# Fitting a nanobody to a greasy patch with a charged edge

How does one binder cover exposed aromatic rings and also satisfy the charged side chains next door? Rings favor close, nonpolar company, while charges need water or a polar partner. This site, on the polyhydroxyalkanoic acid system protein (PHA_gran_rgn) from Roseimaritima, presents both.

Target sequence: MPAFKAAVPHHLSAEEAKQRVDSLMQSIDQKYPGMVTNLNSEWNGNVLSLAFTVYGFNIKSNMKVEDKKVDIDGNIPLAALPFKGRIQETISEKLKELLA

Starting nanobody, 125 residues: QVQLVESGGGSVQAGGSLRLSCAASGNTRSITAMGWFRQGPGKEREGVASIDISDGSAYYTDSVKGRFTISQDNAKNTIYLQMNSLKPEDTAMYFCAGQVRRSGSYYTPRYDIYWGRGTQVTVSS

Structure prediction before any mutation:
Amino acid sequence: MPAFKAAVPHHLSAEEAKQRVDSLMQSIDQKYPGMVTNLNSEWNGNVLSLAFTVYGFNIKSNMKVEDKKVDIDGNIPLAALPFKGRIQETISEKLKELLA
Amino acid sequence: QVQLVESGGGSVQAGGSLRLSCAASGNTRSITAMGWFRQGPGKEREGVASIDISDGSAYYTDSVKGRFTISQDNAKNTIYLQMNSLKPEDTAMYFCAGQVRRSGSYYTPRYDIYWGRGTQVTVSS
């Protein structure tokens, strides 16, 4: 299973960043219509387990939310491998917007 | 800018074959990946097959492995999808997509994705 990673620095506490991420999970269809489907998420401490679909690819990942940074690692389906660059960029862009 | 134009869709009976084409034009030298996606009635868009333009490596979703083949003709900036042993569940609008690397971003590559308008494939039982 091909891996992907993203890392986003921010200026928030882990608690505030976590609140923003959670709020986005609840409103993602309103904020980014049609971009993400089949979203399932579950917190375990400061780690958010995510399963969702973007560009027609089912993605599973873990997002670790800390003071001043968020780290994401996960897996993409094999058919998504040539598009990995855009997938990583999309995730990073939306997190940067959220945590600005 | 990249434009993608699909062709080759149509109606066929189950067990039949179709070949789709996607011709790219514009800034085609910056294309790093192309692929086929489909959206069936009442379903979400899903990836079907993809190809890394630099080395020709091809990848498939499980439901089409052994039946579909993606290929490229670099001289024509075109990819193909040969669809064999078609089933009614393959009925969908098929879209071509291309990932294009933006210029000037060597250490932090930036990408855009472009979509074609789609071509309809209908498989009757």
């Amino acid at each position: 299973m091909p891996a992907f990673k993203a890392a986003v620095p921010h200026h928030l506490s882990a608690e505030e960043a976590k609140q923003r991420v959670d709020s986005l999970m609840q409103s993602i269809d309103q904020k980014y219509p049609g971009m993400v489907t089949n979203l399932n998420s579950e917190w375990n401490g400061n780690v958010l387990s995510l399963a969702f679909t973007v560009y027609g690819f089912n993605i599973k990942s873990n997002m670790k939310v800390e003071d001043k940074k968020v780290d994401i690692d996960g897996n993409i389906p094999l058919a998504a491998l040539p598009f990995k660059g855009r997938i990583q960029e999309t995730i990073s862009e939306k997190l940067k917007e959220l945590l600005a | 800018q990249v434009q993608l134009v699909e062709s080759g869709g149509g109606s066929v009976q189950a067990g039949g074959s179709l070949r789709l084409s996607c011709a790219a034009s514009g800034n085609t030298r910056s294309i790093t990946a192309m692929g086929w996606f489909r959206q069936g009635p009442g379903k979400e868009r899903e990836g079907v097959a993809s190809i890394d333009i630099s080395d020709g490596s091809a990848y498939y979703t499980d439901s089409v492995k052994g039946r579909f083949t993606i290929s490229q003709d670099n001289a024509k900036n075109t990819i193909y999808l040969q669809m064999n042993s078609l089933k009614p569940e393959d009925t969908a609008m098929y879209f071509c997509a291309g990932q294009v690397r933006r210029s000037g971003s060597y250490y932090t590559p930036r990408y855009d994705i472009y979509w074609g308008r789609g071509t309809q494939v209908t498989v009757s039982s």

Numbering runs sequentially along each chain, without an antibody scheme. All structures and binding effects here are computed, and none is measured.

The target's nonpolar patch joins loop residues Y55 and F57 to helical residues L78, L81, P82 and F83, with R86 and E89 alongside. The binder meets them with its framework and its three variable loops, CDR1 to CDR3. Each trial mutates the template, meaning the best design so far.

## Around the target's F83 and E89

The first trial is S50Y, in CDR2. The binder's serine lies against the target's P82 and F83 and hydrogen bonds to the backbone of A79. According to the prediction, S50Y makes the binder far worse at holding the target. No reliable bound arrangement emerges, possibly because a tyrosine ring cannot fit where serine sits.

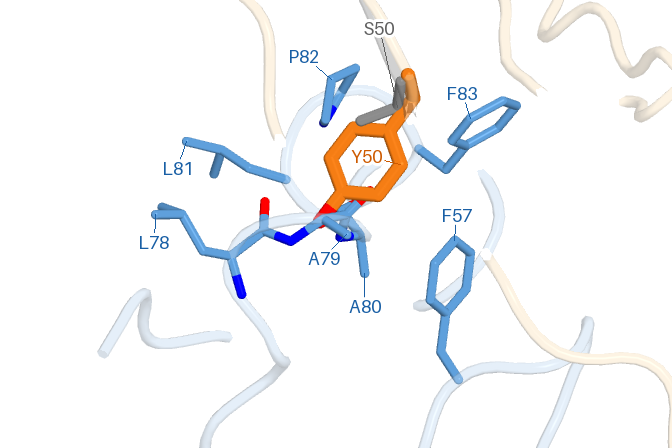
S50Y overlaid on the template's pose, with the old side chain gray, the new one orange and target residues, including A79, P82 and F83, blue. These views use one predicted model apiece and draw its polar contacts as dashes; a bond that most other predictions lack is treated as absent in the text.

R110T replaces a CDR3 arginine that rests on the target's E89 and forms a salt bridge with it. Predicted binding comes out about level with the template, which stays unchanged. Threonine still touches E89, so the salt bridge appears dispensable, as charge pairs exposed to water often are.

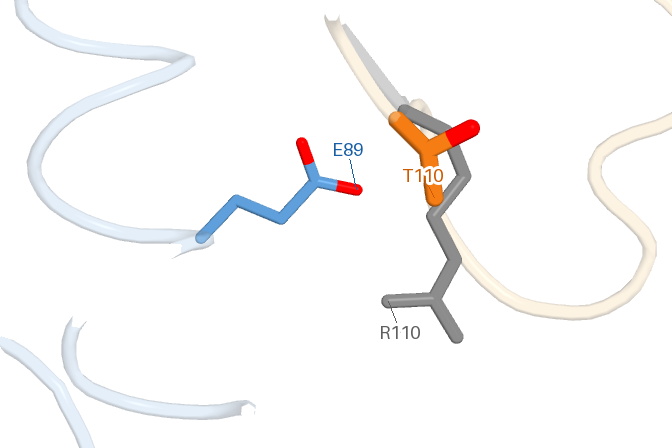
R110T beside the target's E89.

G35P alters a CDR1 glycine that only grazes the target's F83. Here's the takeaway: predicted binding deteriorates sharply. There is no trustworthy complex to inspect, but proline restricts the backbone and removes its amide hydrogen, either of which could distort this part of the binder.

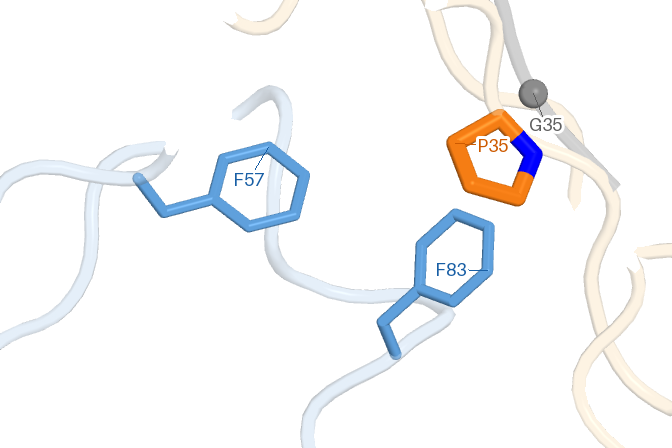
G35P overlaid on the template's pose, near the target's F57 and F83.

G35E puts glutamate in place of that same glycine at the edge of F83. The computed effect is a much weaker hold, with no convincing placement on the target. A long, charged side chain probably finds neither room nor a polar partner among the target's rings.

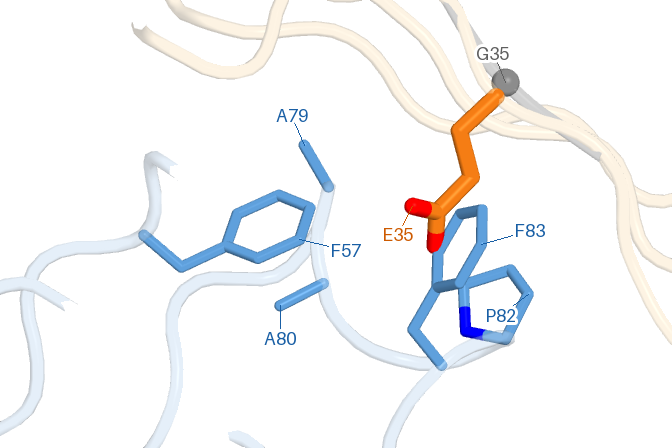
G35E overlaid on the template's pose, with the target's F57, P82 and F83.

Y111G removes a CDR3 tyrosine that lies against the target's G85 and R86 while its backbone hydrogen bonds to R86 and E89. For this variant, the prediction is a large loss relative to the template. Its bound position is uncertain. Glycine gives up the side-chain packing and may also loosen the backbone that supplies those bonds.

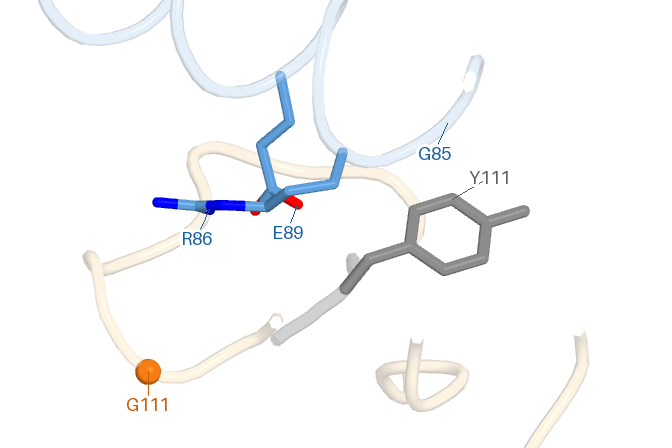
Y111G overlaid on the template's pose, beside the target's G85, R86 and E89.

## Across the binder's three loops

D55N changes a CDR2 aspartate that has no persistent contact with the target. The upshot is that predicted binding improves, and this variant becomes the template. Asparagine makes no lasting contact either, so although a negative charge is gone, the contacts do not explain the gain.

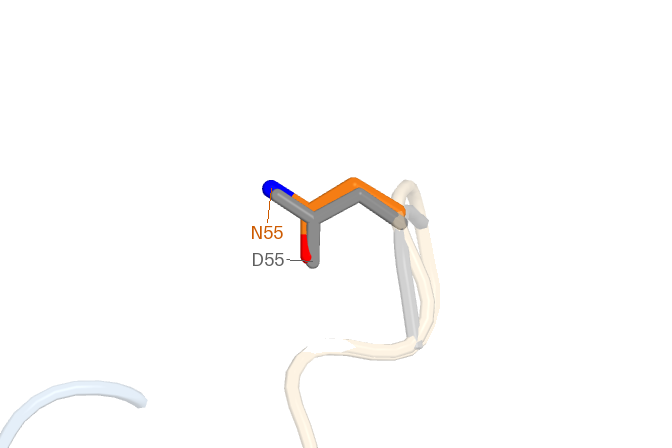
D55N, with no target residue near enough to draw.

G35D+R102I changes two binder loops at once. G35 brushes the target's F83, while R102 in CDR3 forms a salt bridge with E89 and sits near the similarly charged R86. According to the prediction, the pair leaves the binder far worse at holding the target, with no dependable pose. Aspartate is a plausible culprit given the earlier results at 35, but neither mutation is tested alone.

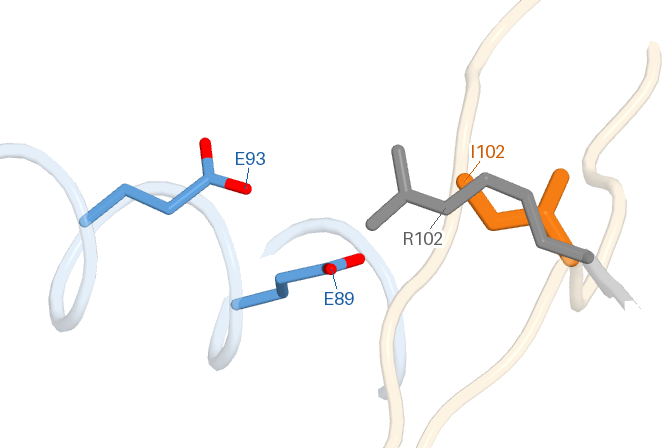
R102I overlaid on the template's pose, with the target's E89 and E93.

Next comes I51L+Q99V. In CDR2, I51 just reaches the target's P82. In CDR3, Q99 lies against F83 and R86 and hydrogen bonds to the backbone of P82 and R86. Modelled binding shows a gain over the template, and both mutations are carried forward with D55N.

L51 remains marginal, while V99 keeps the packing without the hydrogen bonds. The binder's W115 now meets the target's Y55, and its A33 loses contact with F83. A compact, nonpolar valine may suit F83 better than glutamine does, though the credit cannot be divided between the two mutations.

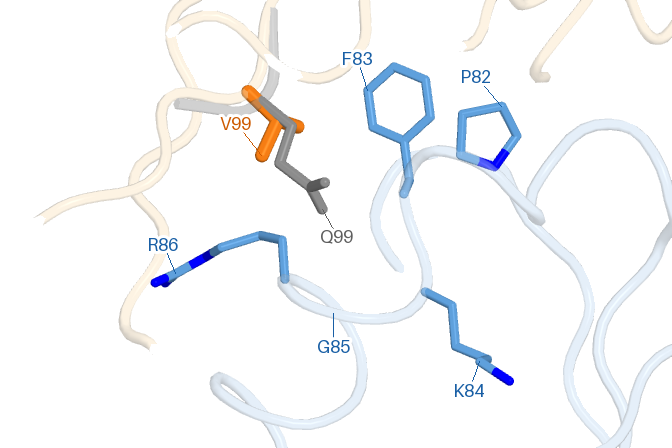
Q99V beside the target's P82, F83 and R86.

## CDR3 beside the target's R86

I113Q replaces a binder isoleucine nestled against the target's Y55, F83 and R86. Here the takeaway is a steep fall in predicted binding. No credible complex forms in the model, perhaps because a polar amide is a poor substitute for branched hydrocarbon against aromatic rings.

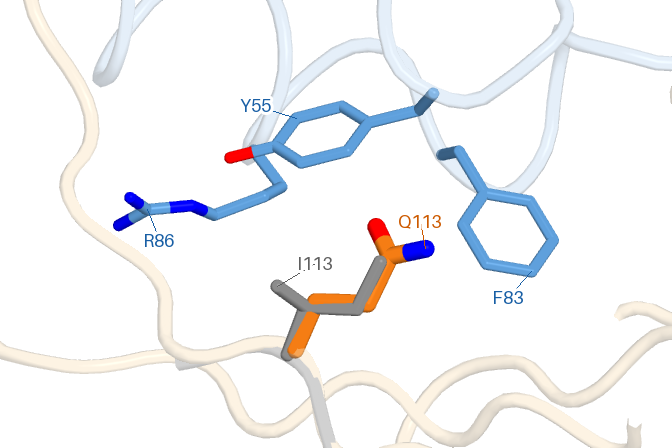
I113Q overlaid on the template's pose, among the target's Y55, F83 and R86.

D112Y changes the neighboring aspartate, which has only glancing contact with the target's R86. The mutation is predicted to make the binder much worse at holding on, and the new contacts cannot be assigned. Losing a negative charge near arginine could matter, as could a bulky ring reshaping CDR3.

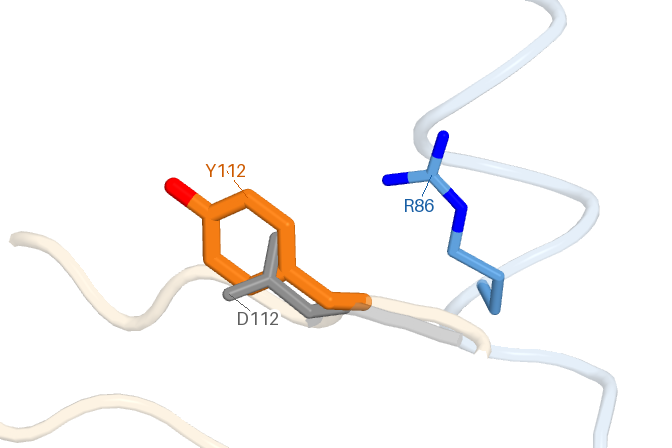
D112Y overlaid on the template's pose, near the target's R86.

## CDR2 against the target's P82

Y59F takes the hydroxyl off a binder tyrosine that covers the target's L78, L81 and P82. The computed result for binding is near parity, and the template keeps Y59. Phenylalanine touches the same residues, suggesting that the ring does the useful work on this nonpolar surface.

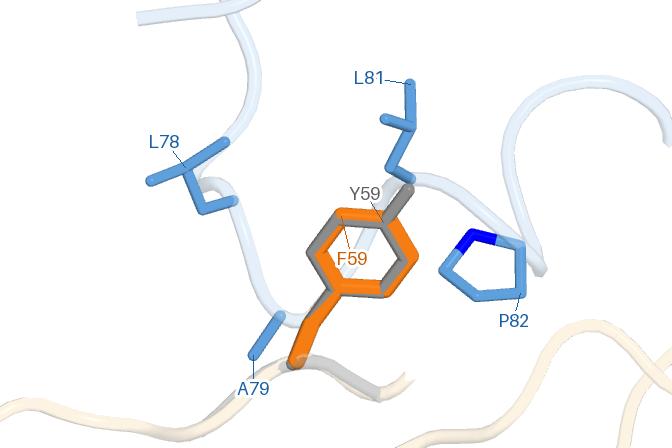
Y59F against the target's L78, L81 and P82.

S50L revisits the binder serine that touches the target's P82 and F83 and bonds to the A79 backbone. In short, predicted binding deteriorates badly. Leucine reaches F57, A80, P82 and F83 but cannot make serine's hydrogen bond. The binder also loses a backbone hydrogen bond from G47 to the target's G56, and a salt bridge from R110 to the target's E93. As with tyrosine, extra bulk may push the partners out of alignment.

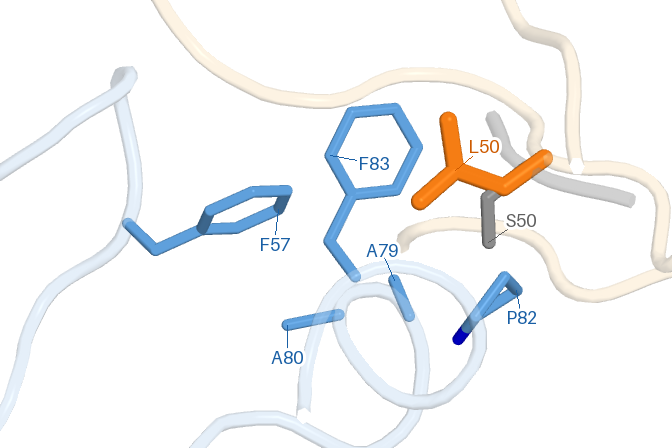
S50L among the target's F57, A79, A80, P82 and F83.

## CDR3 along the target's helix

V99P replaces the binder valine resting on the target's F83 and R86. According to the prediction, the binder holds the target less well. Proline keeps F83 but loses R86, and the binder's A97 also comes away from F83. Its ring may impose a less suitable shape on the base of CDR3.

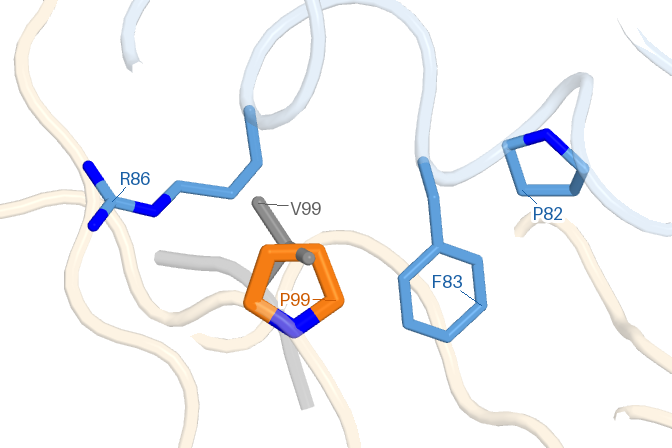
V99P near the target's P82, F83 and R86.

Y111T returns to the binder tyrosine that lies on the target's G85 and R86 and bonds through its backbone to R86 and E89. Predicted binding comes out ahead, and Y111T joins the template.

Threonine preserves those backbone bonds, adds side-chain hydrogen bonds to R86 and E89, and rests against E89. The binder loses the contact between A97 and the target's F83, along with R110's salt bridge to E89. A short, branched side chain with a hydroxyl plausibly offers both backbone restraint and a partner for the charges, whereas glycine offers neither.

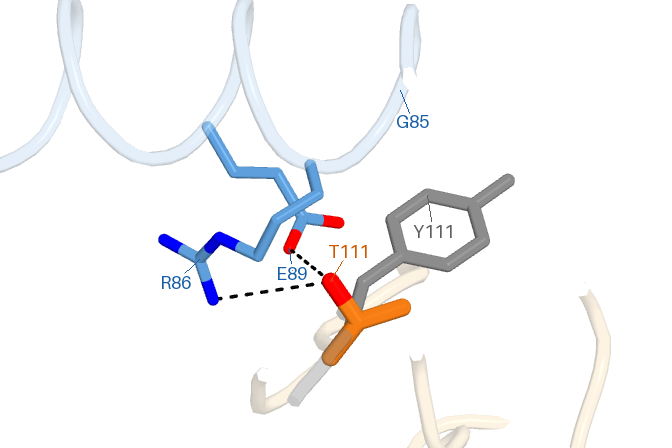
Y111T beside the target's G85, R86 and E89.

## The binder surface facing F83

G35M tries methionine at the binder glycine that skims the target's F83. Here's the takeaway: expected binding drops heavily, with no well-defined complex. Methionine is flexible and uncharged, so charge alone cannot account for the results at 35. A lack of space, or a need for glycine's backbone freedom, would fit them all.

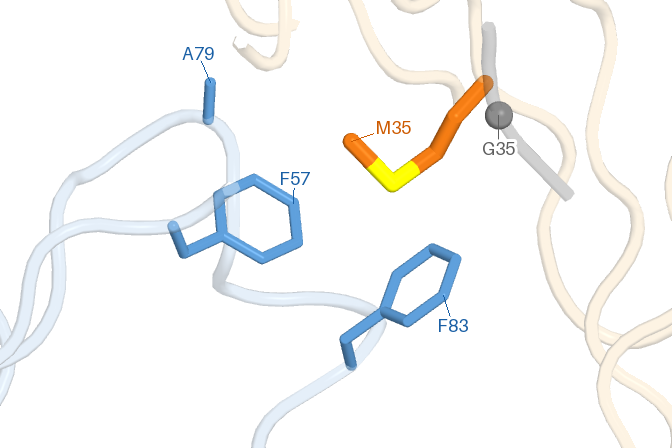
G35M overlaid on the template's pose, with the target's F57, A79 and F83.

A33P changes a CDR1 alanine that sits against the target's P82. The modelled binder becomes far worse at holding the target. Proline touches both P82 and F83, but the binder's D52 no longer rests on P82, nor its T111 on E89. A local contact may come at the expense of the wider fit.

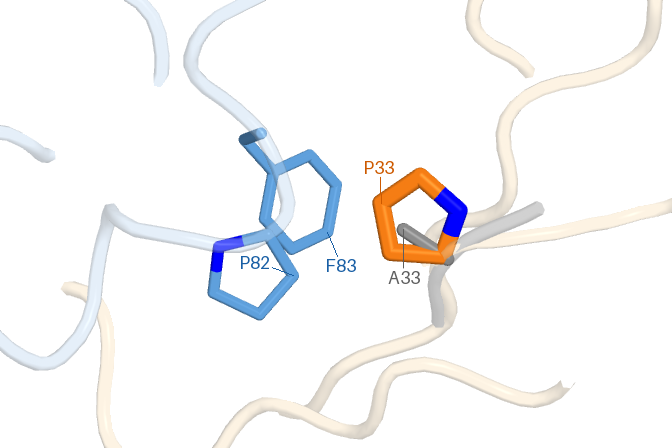
A33P against the target's P82 and F83.

V99A trims the binder valine that contacts the target's F83 and R86. The prediction for binding is a large loss relative to the template. Alanine keeps only F83. Elsewhere, the binder's A33 gains contact with F83 and T111 with R86, but D52 leaves P82, and T111 loses its side-chain bond to R86 and its packing against E89. Both alanine and proline miss R86, which glutamine and valine reach, so spanning F83 and R86 seems important.

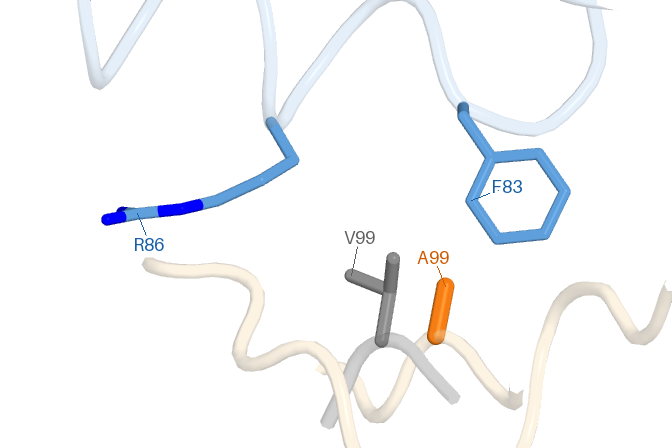
V99A beside the target's F83 and R86.

## The whole interface

The best design is I51L+D55N+Q99V+Y111T, and it is predicted to bind far better than the starting nanobody.

Final sequence: QVQLVESGGGSVQAGGSLRLSCAASGNTRSITAMGWFRQGPGKEREGVASLDISNGSAYYTDSVKGRFTISQDNAKNTIYLQMNSLKPEDTAMYFCAGVVRRSGSYYTPRTDIYWGRGTQVTVSS

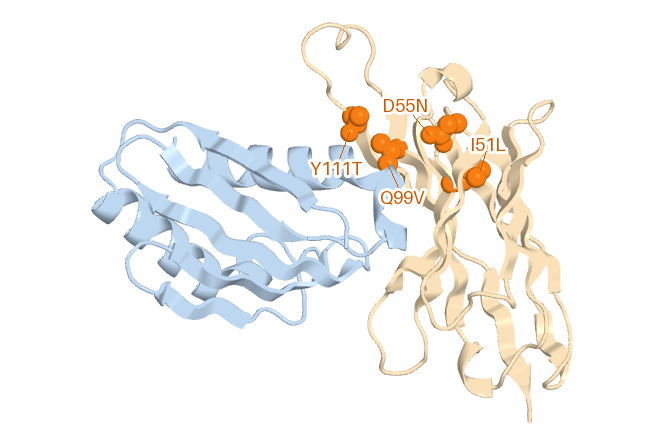
The final complex, with the target pale blue, the binder pale orange and side chains that differ from the start as orange spheres.

The predictions favor a close, nonpolar fit around the target's P82 and F83. On the binder, that means valine at 99, tested together with leucine at 51, and isoleucine at 113, with V99 and I113 each spanning F83 and R86. Position 59 takes either tyrosine or phenylalanine. In the confidently modelled final complex, framework residues F37 and W115 add aromatic contacts, E44 hydrogen bonds to the target's T37 and N38, and G47 pairs with its G56 backbone, though no trial mutates these positions.

At the target's charged edge, the predictions favor threonine at binder position 111, hydrogen bonding to R86 and E89, while a salt bridge from 110 appears optional. Away from the contacts, they prefer asparagine to aspartate at binder position 55, for unclear reasons.

They also favor leaving the binder's small residues in place: alanine at 33, glycine at 35 and a hydrogen-bonding serine at 50. The changes to avoid are added bulk at 35 or 50, proline at 33, 35 or 99, alanine at 99, glycine at 111, tyrosine at 112 and a polar glutamine at 113.